# Editing a minibinder against a Pseudonaja textilis DUF4939 protein

The binder covers a surface formed by two helical stretches and the C-terminal tail of a DUF4939 domain-containing protein from Pseudonaja textilis. One stretch mixes leucines with polar side chains. The other is largely hydrophobic, carries an acidic patch and leads into the tryptophan-bearing tail.

Target sequence: MDLNQLQRLVEQQQQQINQLLQSNVTLQNQVTQLLNYVSSLPSLAAVPPAPPVRKSPVSMPEKFSGQTDMFPEFLGQCQLFMSLRPENFPNDRAKTGFILSLLSGQAANWATPLLVQDSPLLNDFQGFLQQMRTKDYGPAMLCILVLSEEIILLGWG

Starting 80-residue minibinder: SLFDMLIQIMENALRMMQIPLDMDNALFDDKIERLIRIIERALALAEAFMPPAQRRAYERMARRYRRYERRFYRQRRRRQ

Here is the predicted structure of the unmutated complex.
């Protein structure tokens, strides 16, 4: 192998490394887009239908035991109930307290340490929902989180 | 859609496998194995959320992936 052949090989390998670095950046951006998309939807199965026509008196939402496929319906019922009674939900703590009162089973077990420790999360309704969504792992959500972690740990670059 | 996002993730991951496979260098084996895990997880999710009209797109991706996977393990065996 002469010097010109070695120089061309080094240049080819550097171009290939640059392509890998660009692809890694793209993959990291795709993870961010995936996580944002999942966080913005109440369900992994489908986009919710258009909001229902204004209903007669809304009944109390049913209790949530932690079944992942029921979380979007539970959350929608809670949000509808609260939207019709805004004077009863003047702040984030009132909203989180309402949802906590409706938890049972595994969901209640998840929530108990937050109550015992008076977690700051109780005053941050959007953060509370995000934590609750993460803790109610269905098989699909767990797979998405594991996929996201694998991509983040790939670390090419 | 979630399916489209998963397909795009797998396409990029396969592209990232191509260069290390062409180099055939054991230094990349751990990274290739992580890419394999990424694609396997994305395939399982894509199958679960596959719209009926996109079965062909899923099957094409699965076939491409299996070719890359077989190539990797064939190369690794040869080096050992």
């Amino acid at each position: 192998m002469d010097l010109n052949q070695l120089q061309r090989l080094v240049e080819q390998q550097q171009q290939q490394i640059n392509q890998l670095l660009q692809s890694n950046v793209t993959l990291q951006n795709q993870v961010t887009q995936l996580l944002n998309y999942v966080s913005s939807l109440p369900s992994l199965a489908a986009v919710p239908p258009a909001p229902p026509v204004r209903k007669s008196p809304v009944s109390m939402p049913e209790k949530f035991s932690g079944q992942t496929d029921m979380f979007p319906e539970f959350l929608g019922q809670c949000q509808l109930f609260m939207s019709l009674r805004p004077e009863n939900f003047p702040n984030d703590r009132a909203k989180t307290g309402f949802i906590l009162s409706l938890l049972s089973g595994q969901a209640a077990n998840w929530a108990t340490p937050l109550l015992v420790q008076d977690s700051p999360l109780l005053n941050d309704f959007q953060g509370f929902l995000q934590q609750m969504r993460t803790k109610d792992y269905g098989p699909a959500m767990l797979c998405i989180l594991v996929l996201s972690e694998e991509i983040i740990l790939l670390g090419w670059g | 859609s979630l399916f489209d996002m998963l397909i795009q993730i797998m396409e990029n991951a396969l592209r990232m496998m191509q260069i290390p496979l062409d180099m055939d260098n054991a230094l990349f084996d751990d990274k290739i194995e992580r890419l394999i895990r990424i694609i396997e997880r994305a395939l399982a999710l894509a199958e679960a959320f596959m719209p009926p009209a996109q079965r062909r797109a899923y099957e094409r991706m699965a076939r491409r992936y299996r070719r890359y996977e077989r190539r990797f393990y064939r190369q690794r065996r040869r080096r050992q």

All structures and binding outcomes here are computed, not measured. Each edit changes the working design, meaning the best binder so far.

## 1. F49R

Binder Phe49, in helix 2, rests against target Ala140. The F49R variant is predicted to bind worse and is dropped. Arginine cannot be placed reliably, so the loss of a hydrophobic contact is only a tentative explanation.

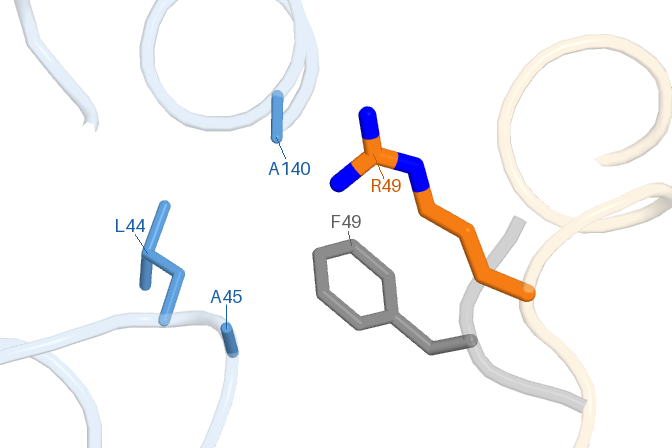
F49R near target Leu44, Ala45 and Ala140, with the old side chain gray, the new one orange and target residues blue. Dashes in these pictures mark polar contacts in a single prediction; the text counts only contacts that most of the models share.

## 2. N12T

Binder Asn12, in helix 1, touches target Ser23 and Thr26 and hydrogen-bonds to the Ser23 backbone. Against the target, the N12T variant is predicted to perform far better, and it becomes the working design.

Threonine trades the backbone bond for one to target Gln30, and both it and binder Ile9 now reach target Leu27. Its hydroxyl and methyl groups probably suit this partly polar, partly hydrophobic patch.

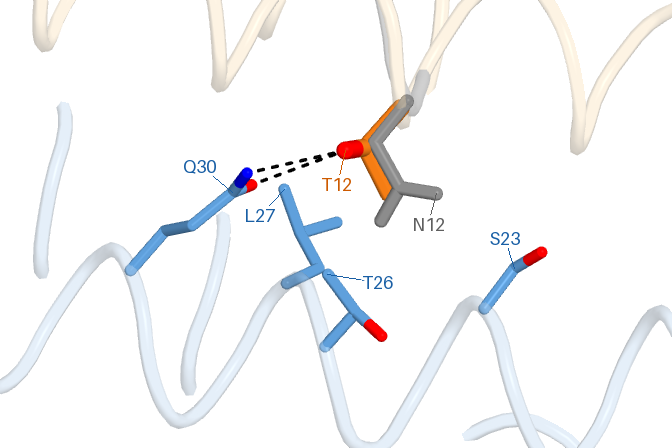
N12T beside target Ser23, Thr26, Leu27 and Gln30.

## 3. T12H

Binder Thr12 sits against target Ser23, Thr26 and Leu27 while bonding to Gln30. Once T12H is introduced, the modeled interaction weakens sharply, so threonine stays. The histidine's placement is uncertain, but its ring may be too bulky here.

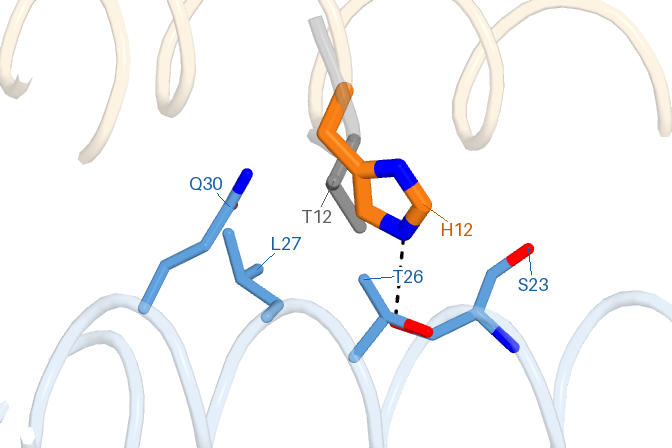
T12H beside target Ser23, Thr26, Leu27 and Gln30.

## 4. L35F

Binder Leu35, in helix 2, contacts Leu154 and Trp156 in the target's tail. Compared with the working design, L35F gives weaker predicted binding and is set aside. Phenylalanine keeps Leu154 but loses Trp156, although binder Arg34 gains a bond to the target Leu153 backbone. The flat ring probably fits the tail less well than leucine.

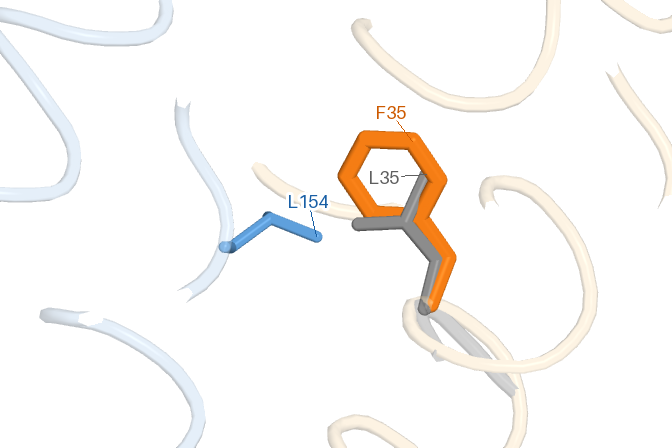
L35F next to target Leu154.

## 5. L45Y

Binder Leu45, in helix 2, lies against target Cys143, Ile144 and Leu147. Judged against the working design, L45Y diminishes predicted binding and is discarded. Tyrosine finds no lasting contact, and binder Lys31 and Arg41 also lose interactions. This hydrophobic patch may not accommodate a larger ring with a polar tip.

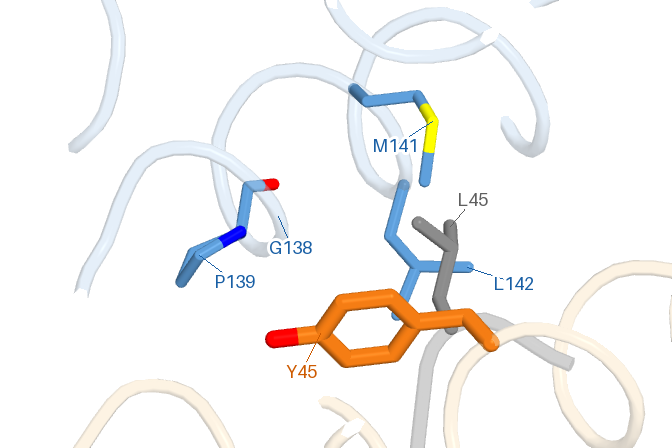
L45Y with target Gly138, Pro139, Met141 and Leu142.

## 6. E40R

Binder Glu40, in helix 2, has no stable contact with the target. When modeled, E40R appears to leave binding about the same and is not kept. Arginine finds no partner either, which probably explains why reversing the charge matters so little.

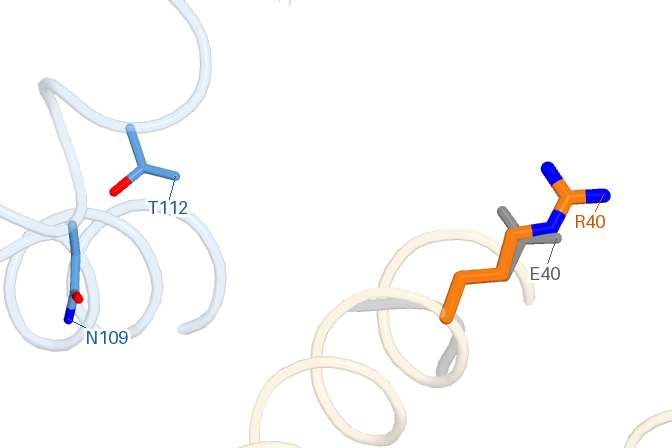
E40R with target Asn109 and Thr112.

## 7. L35N

Binder Leu35 spans target Leu154 and Trp156. The L35N variant is expected to bind worse, so leucine remains.

Asparagine touches and hydrogen-bonds to Trp156 but leaves Leu154. The binder shifts, and helix 1 loses contacts with target Leu20, Ser23 and Gln30. Together with L35F, this suggests that both leucine's shape and its hydrophobicity matter, and that a new hydrogen bond need not repay lost packing.

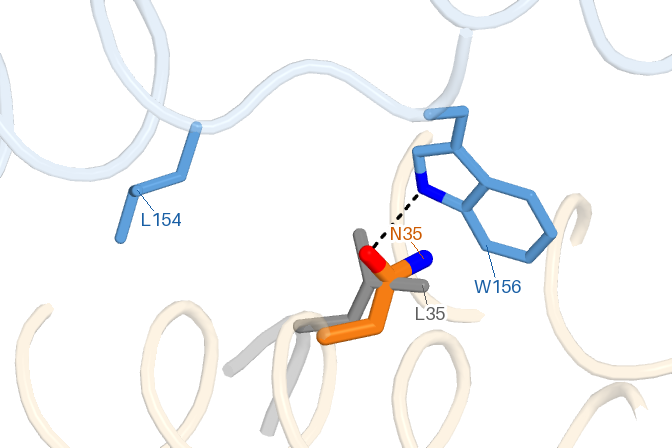
L35N beside target Leu154 and Trp156.

## 8. R41K

Binder Arg41, in helix 2, lies along target Val146 and Leu147 and forms a salt bridge with Glu150. The R41K variant is predicted to perform on par with the working design and is not adopted. Lysine preserves these interactions, probably because it also carries a positive charge on a long hydrocarbon stem.

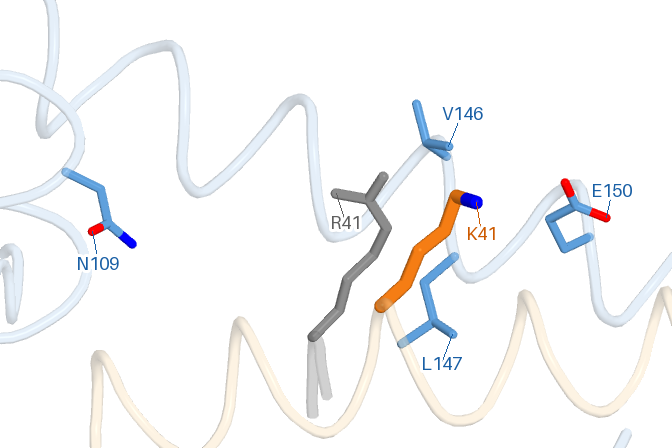
R41K with target Val146, Leu147 and Glu150.

## 9. L2M

Binder Leu2, at the start of helix 1, only grazes target Leu34, Tyr37 and Ile144. With L2M introduced, the computed interaction is about as strong as before, and leucine stays. Methionine packs more fully against the same residues, so the contacts alone do not explain the lack of gain.

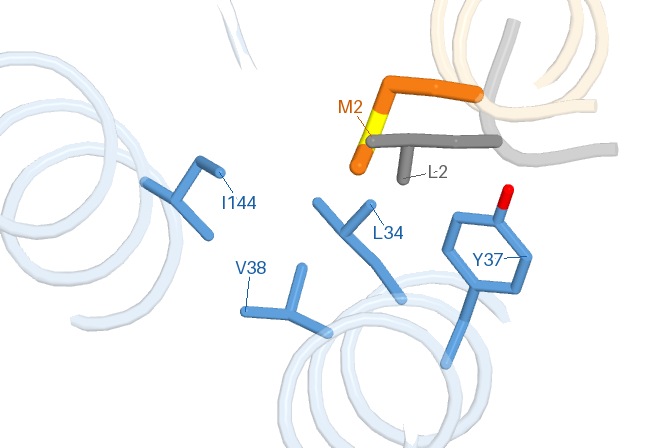
L2M near target Leu34, Tyr37 and Ile144.

## 10. A48R

Binder Ala48, late in helix 2, makes no lasting target contact. Relative to the working design, A48R gives stronger predicted binding and is carried forward. Arginine reaches target Ala140, so the benefit may come from its length extending the interface.

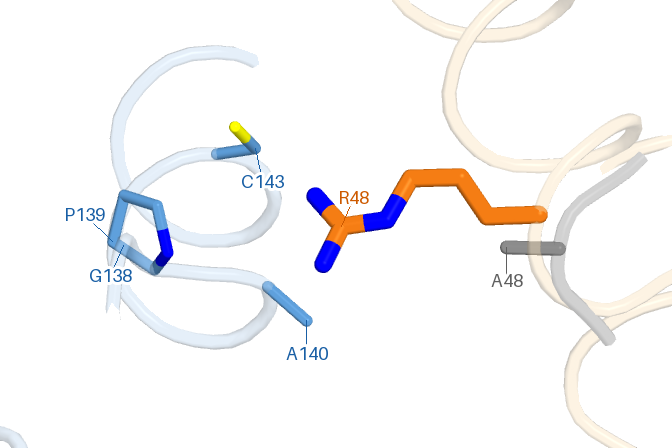
A48R near target Pro139, Ala140 and Cys143.

## 11. P20A

Binder Pro20, in helix 1, touches target Leu20 and Trp156. Judged against the working design, P20A improves predicted binding and is kept.

Alanine retains only Trp156, while other contacts rearrange: binder Met16 exchanges target Leu27 for Leu20 and Leu154, binder Met23 gains target Ile17, and binder Leu35 loses target Trp156. Proline lacks the amide hydrogen used in helical hydrogen bonding, so alanine may let the helix settle more comfortably.

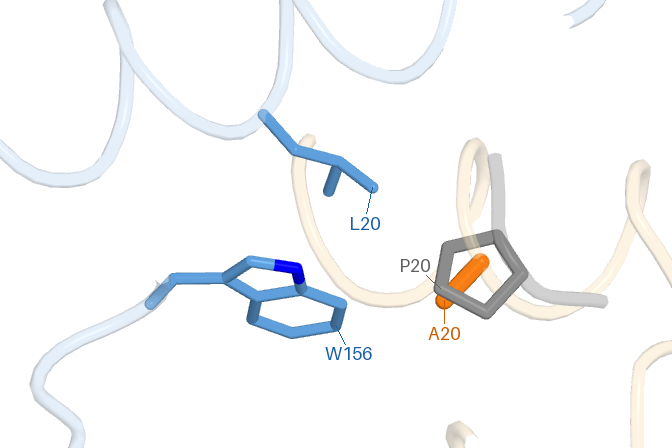
P20A beside target Leu20 and Trp156.

## 12. R41K

In the updated working design, binder Arg41 still meets target Val146, Leu147 and Glu150. Modeled in this setting, R41K appears to leave binding unaffected, and arginine stays. Lysine again keeps the packing and salt bridge, suggesting that either basic residue serves.

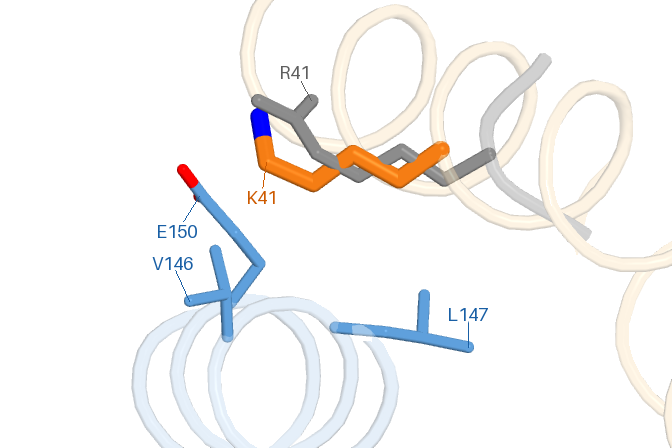
R41K beside target Val146, Leu147 and Glu150.

## 13. L2M and P51M

Binder Leu2 touches target Ile144, while binder Pro51, in a loop, has no regular target partner. The variant with L2M and P51M is predicted to bind about equally, and neither edit is kept. Met2 adds target Leu34 and Tyr37, again without evident benefit, and Met51 remains unengaged.

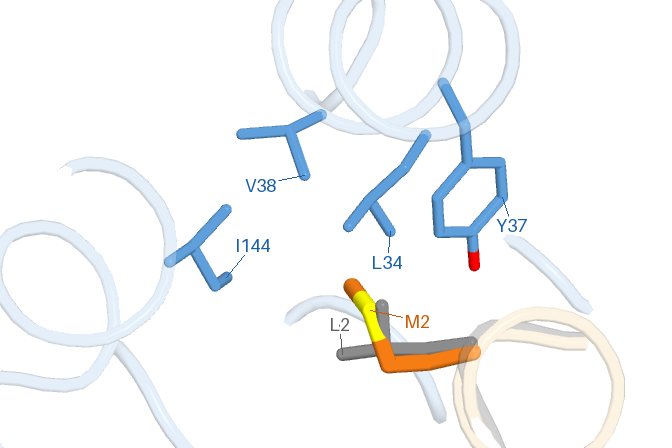
L2M with target Leu34, Tyr37, Val38 and Ile144.

## 14. F28I and R34D

Binder Phe28, in the loop between helices 1 and 2, contacts target Trp156. Binder Arg34, in helix 2, pairs with target Glu150 and leans on Leu153 and Leu154. The variant with F28I and R34D is predicted to perform worse than the working design and is dropped.

Neither new side chain holds a target contact. Aspartate may be repelled by Glu150, and isoleucine gives up aromatic packing, but their effects cannot be separated.

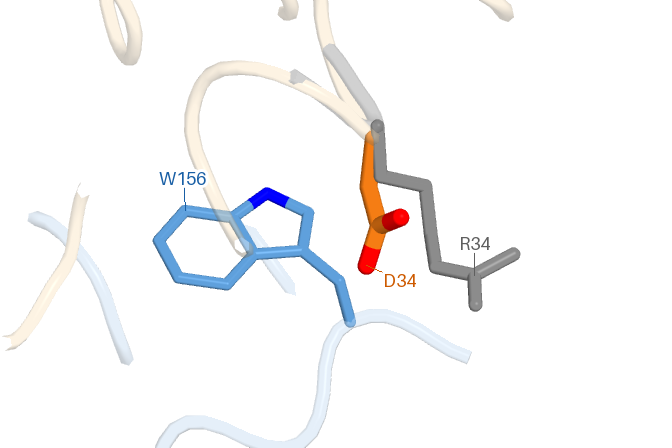
R34D with target Trp156.

## 15. M16Q and R48Q

Binder Met16, in helix 1, touches target Leu20, Ser23, Asn24, Leu154 and Trp156. Binder Arg48 contacts target Ala140 and, in the current model, hydrogen-bonds to Gln106. Once M16Q and R48Q are introduced, the predicted interaction strengthens, and both are carried forward.

Binder Gln16 still packs against target Leu20, Ser23 and Trp156, adding hydrogen bonds to Trp156 and to the side chain and backbone of Ser23. Binder Gln48 only brushes target Ala140. The polar link between the target's helix and tail is a plausible source of the gain, but neither edit is tested alone.

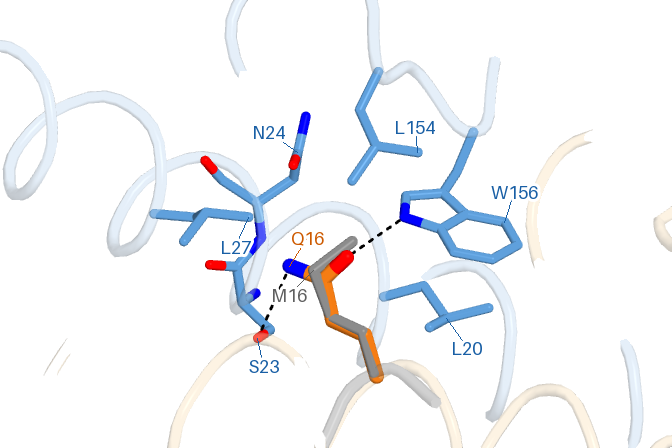
M16Q among target Leu20, Ser23, Asn24, Leu154 and Trp156.

## 16. R37L

Binder Arg37, in helix 2, forms a salt bridge with target Glu150. Set against the working design, R37L reduces predicted binding and is discarded. Leucine scarcely reaches the glutamate and cannot pair with its charge. Binder Arg41, whose own bridge to Glu150 has lapsed in the working design, regains it, apparently without making up the loss.

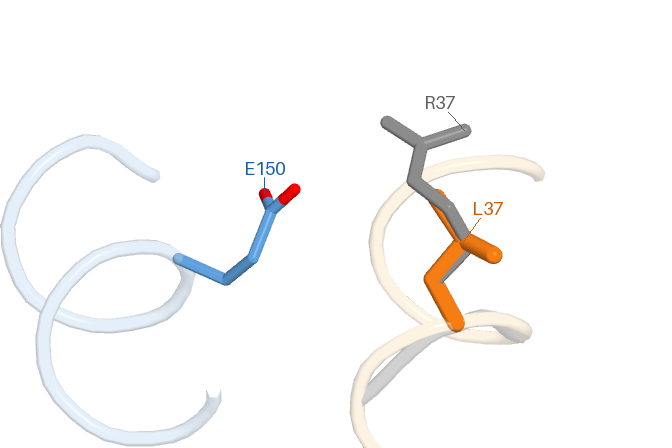
R37L near target Glu150.

## 17. L6Q

Binder Leu6, in helix 1, makes only glancing contact with target Leu147. When modeled, L6Q appears to impair binding greatly, so leucine stays.

Glutamine touches target Ile144, while contacts change at binder Leu2, Ile9 and Thr12. Leucine's own slight contact does not explain so large a loss. It may help seat helix 1 in hydrophobic surroundings that suit an amide poorly.

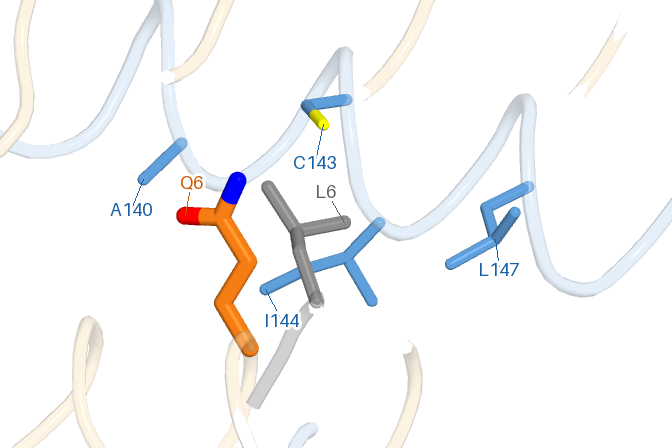
L6Q with target Ala140, Cys143, Ile144 and Leu147.

## 18. K31E

Binder Lys31, in helix 2, lies along target Leu154, Gly155 and Trp156 and bonds to the Gly155 backbone. Versus the working design, K31E is predicted to bind more weakly and is not kept.

Glutamate retains these local contacts, but binder Leu2, Thr12 and Ala42 lose packing elsewhere. A negative charge may be less welcome near the tail's backbone carbonyls and the target's C-terminus.

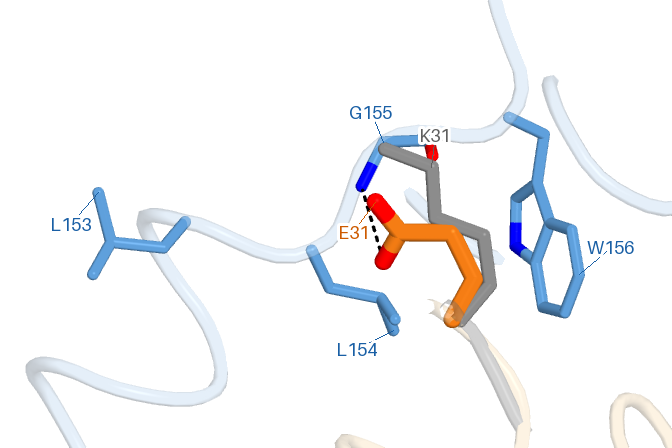
K31E beside target Leu153, Leu154, Gly155 and Trp156.

## What this target wants from a binder

The best design overall differs from the start by N12T, M16Q, P20A and A48Q. It is predicted to bind far better than the starting design, and its interface is modeled with confidence.

Final sequence: SLFDMLIQIMETALRQMQIALDMDNALFDDKIERLIRIIERALALAEQFMPPAQRRAYERMARRYRRYERRFYRQRRRRQ

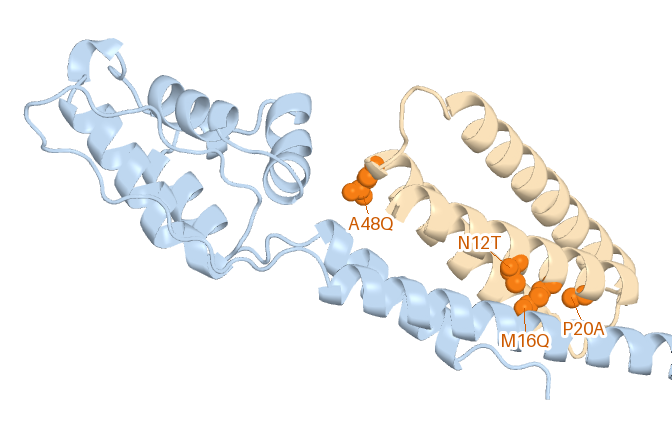
The final complex, with the target pale blue, the binder pale orange and side chains that differ from the start as orange spheres.

On binder helix 1, the predictions favor threonine at 12, facing target Leu27 and Gln30, along with leucine at 6 and alanine over proline at 20. Glutamine at 16, linking target Ser23 and Trp156, is favored in combination with glutamine at 48.

On helix 2, they favor leucines at 35 and 45 and phenylalanine at 49 against the target's hydrophobic surfaces. Positive charge is preferred at 31, beside the tail, and at 37, beside target Glu150. Binder Phe28 and Arg34 are supported only as a pair, while position 41 accepts arginine or lysine. Positions 2, 40 and 51 tolerate the edits tried.

The predictions argue against bulky rings at 12, 35 or 45, polar replacements at 6, 35 or 49, and removing the positive charges that face the target's glutamate and tail.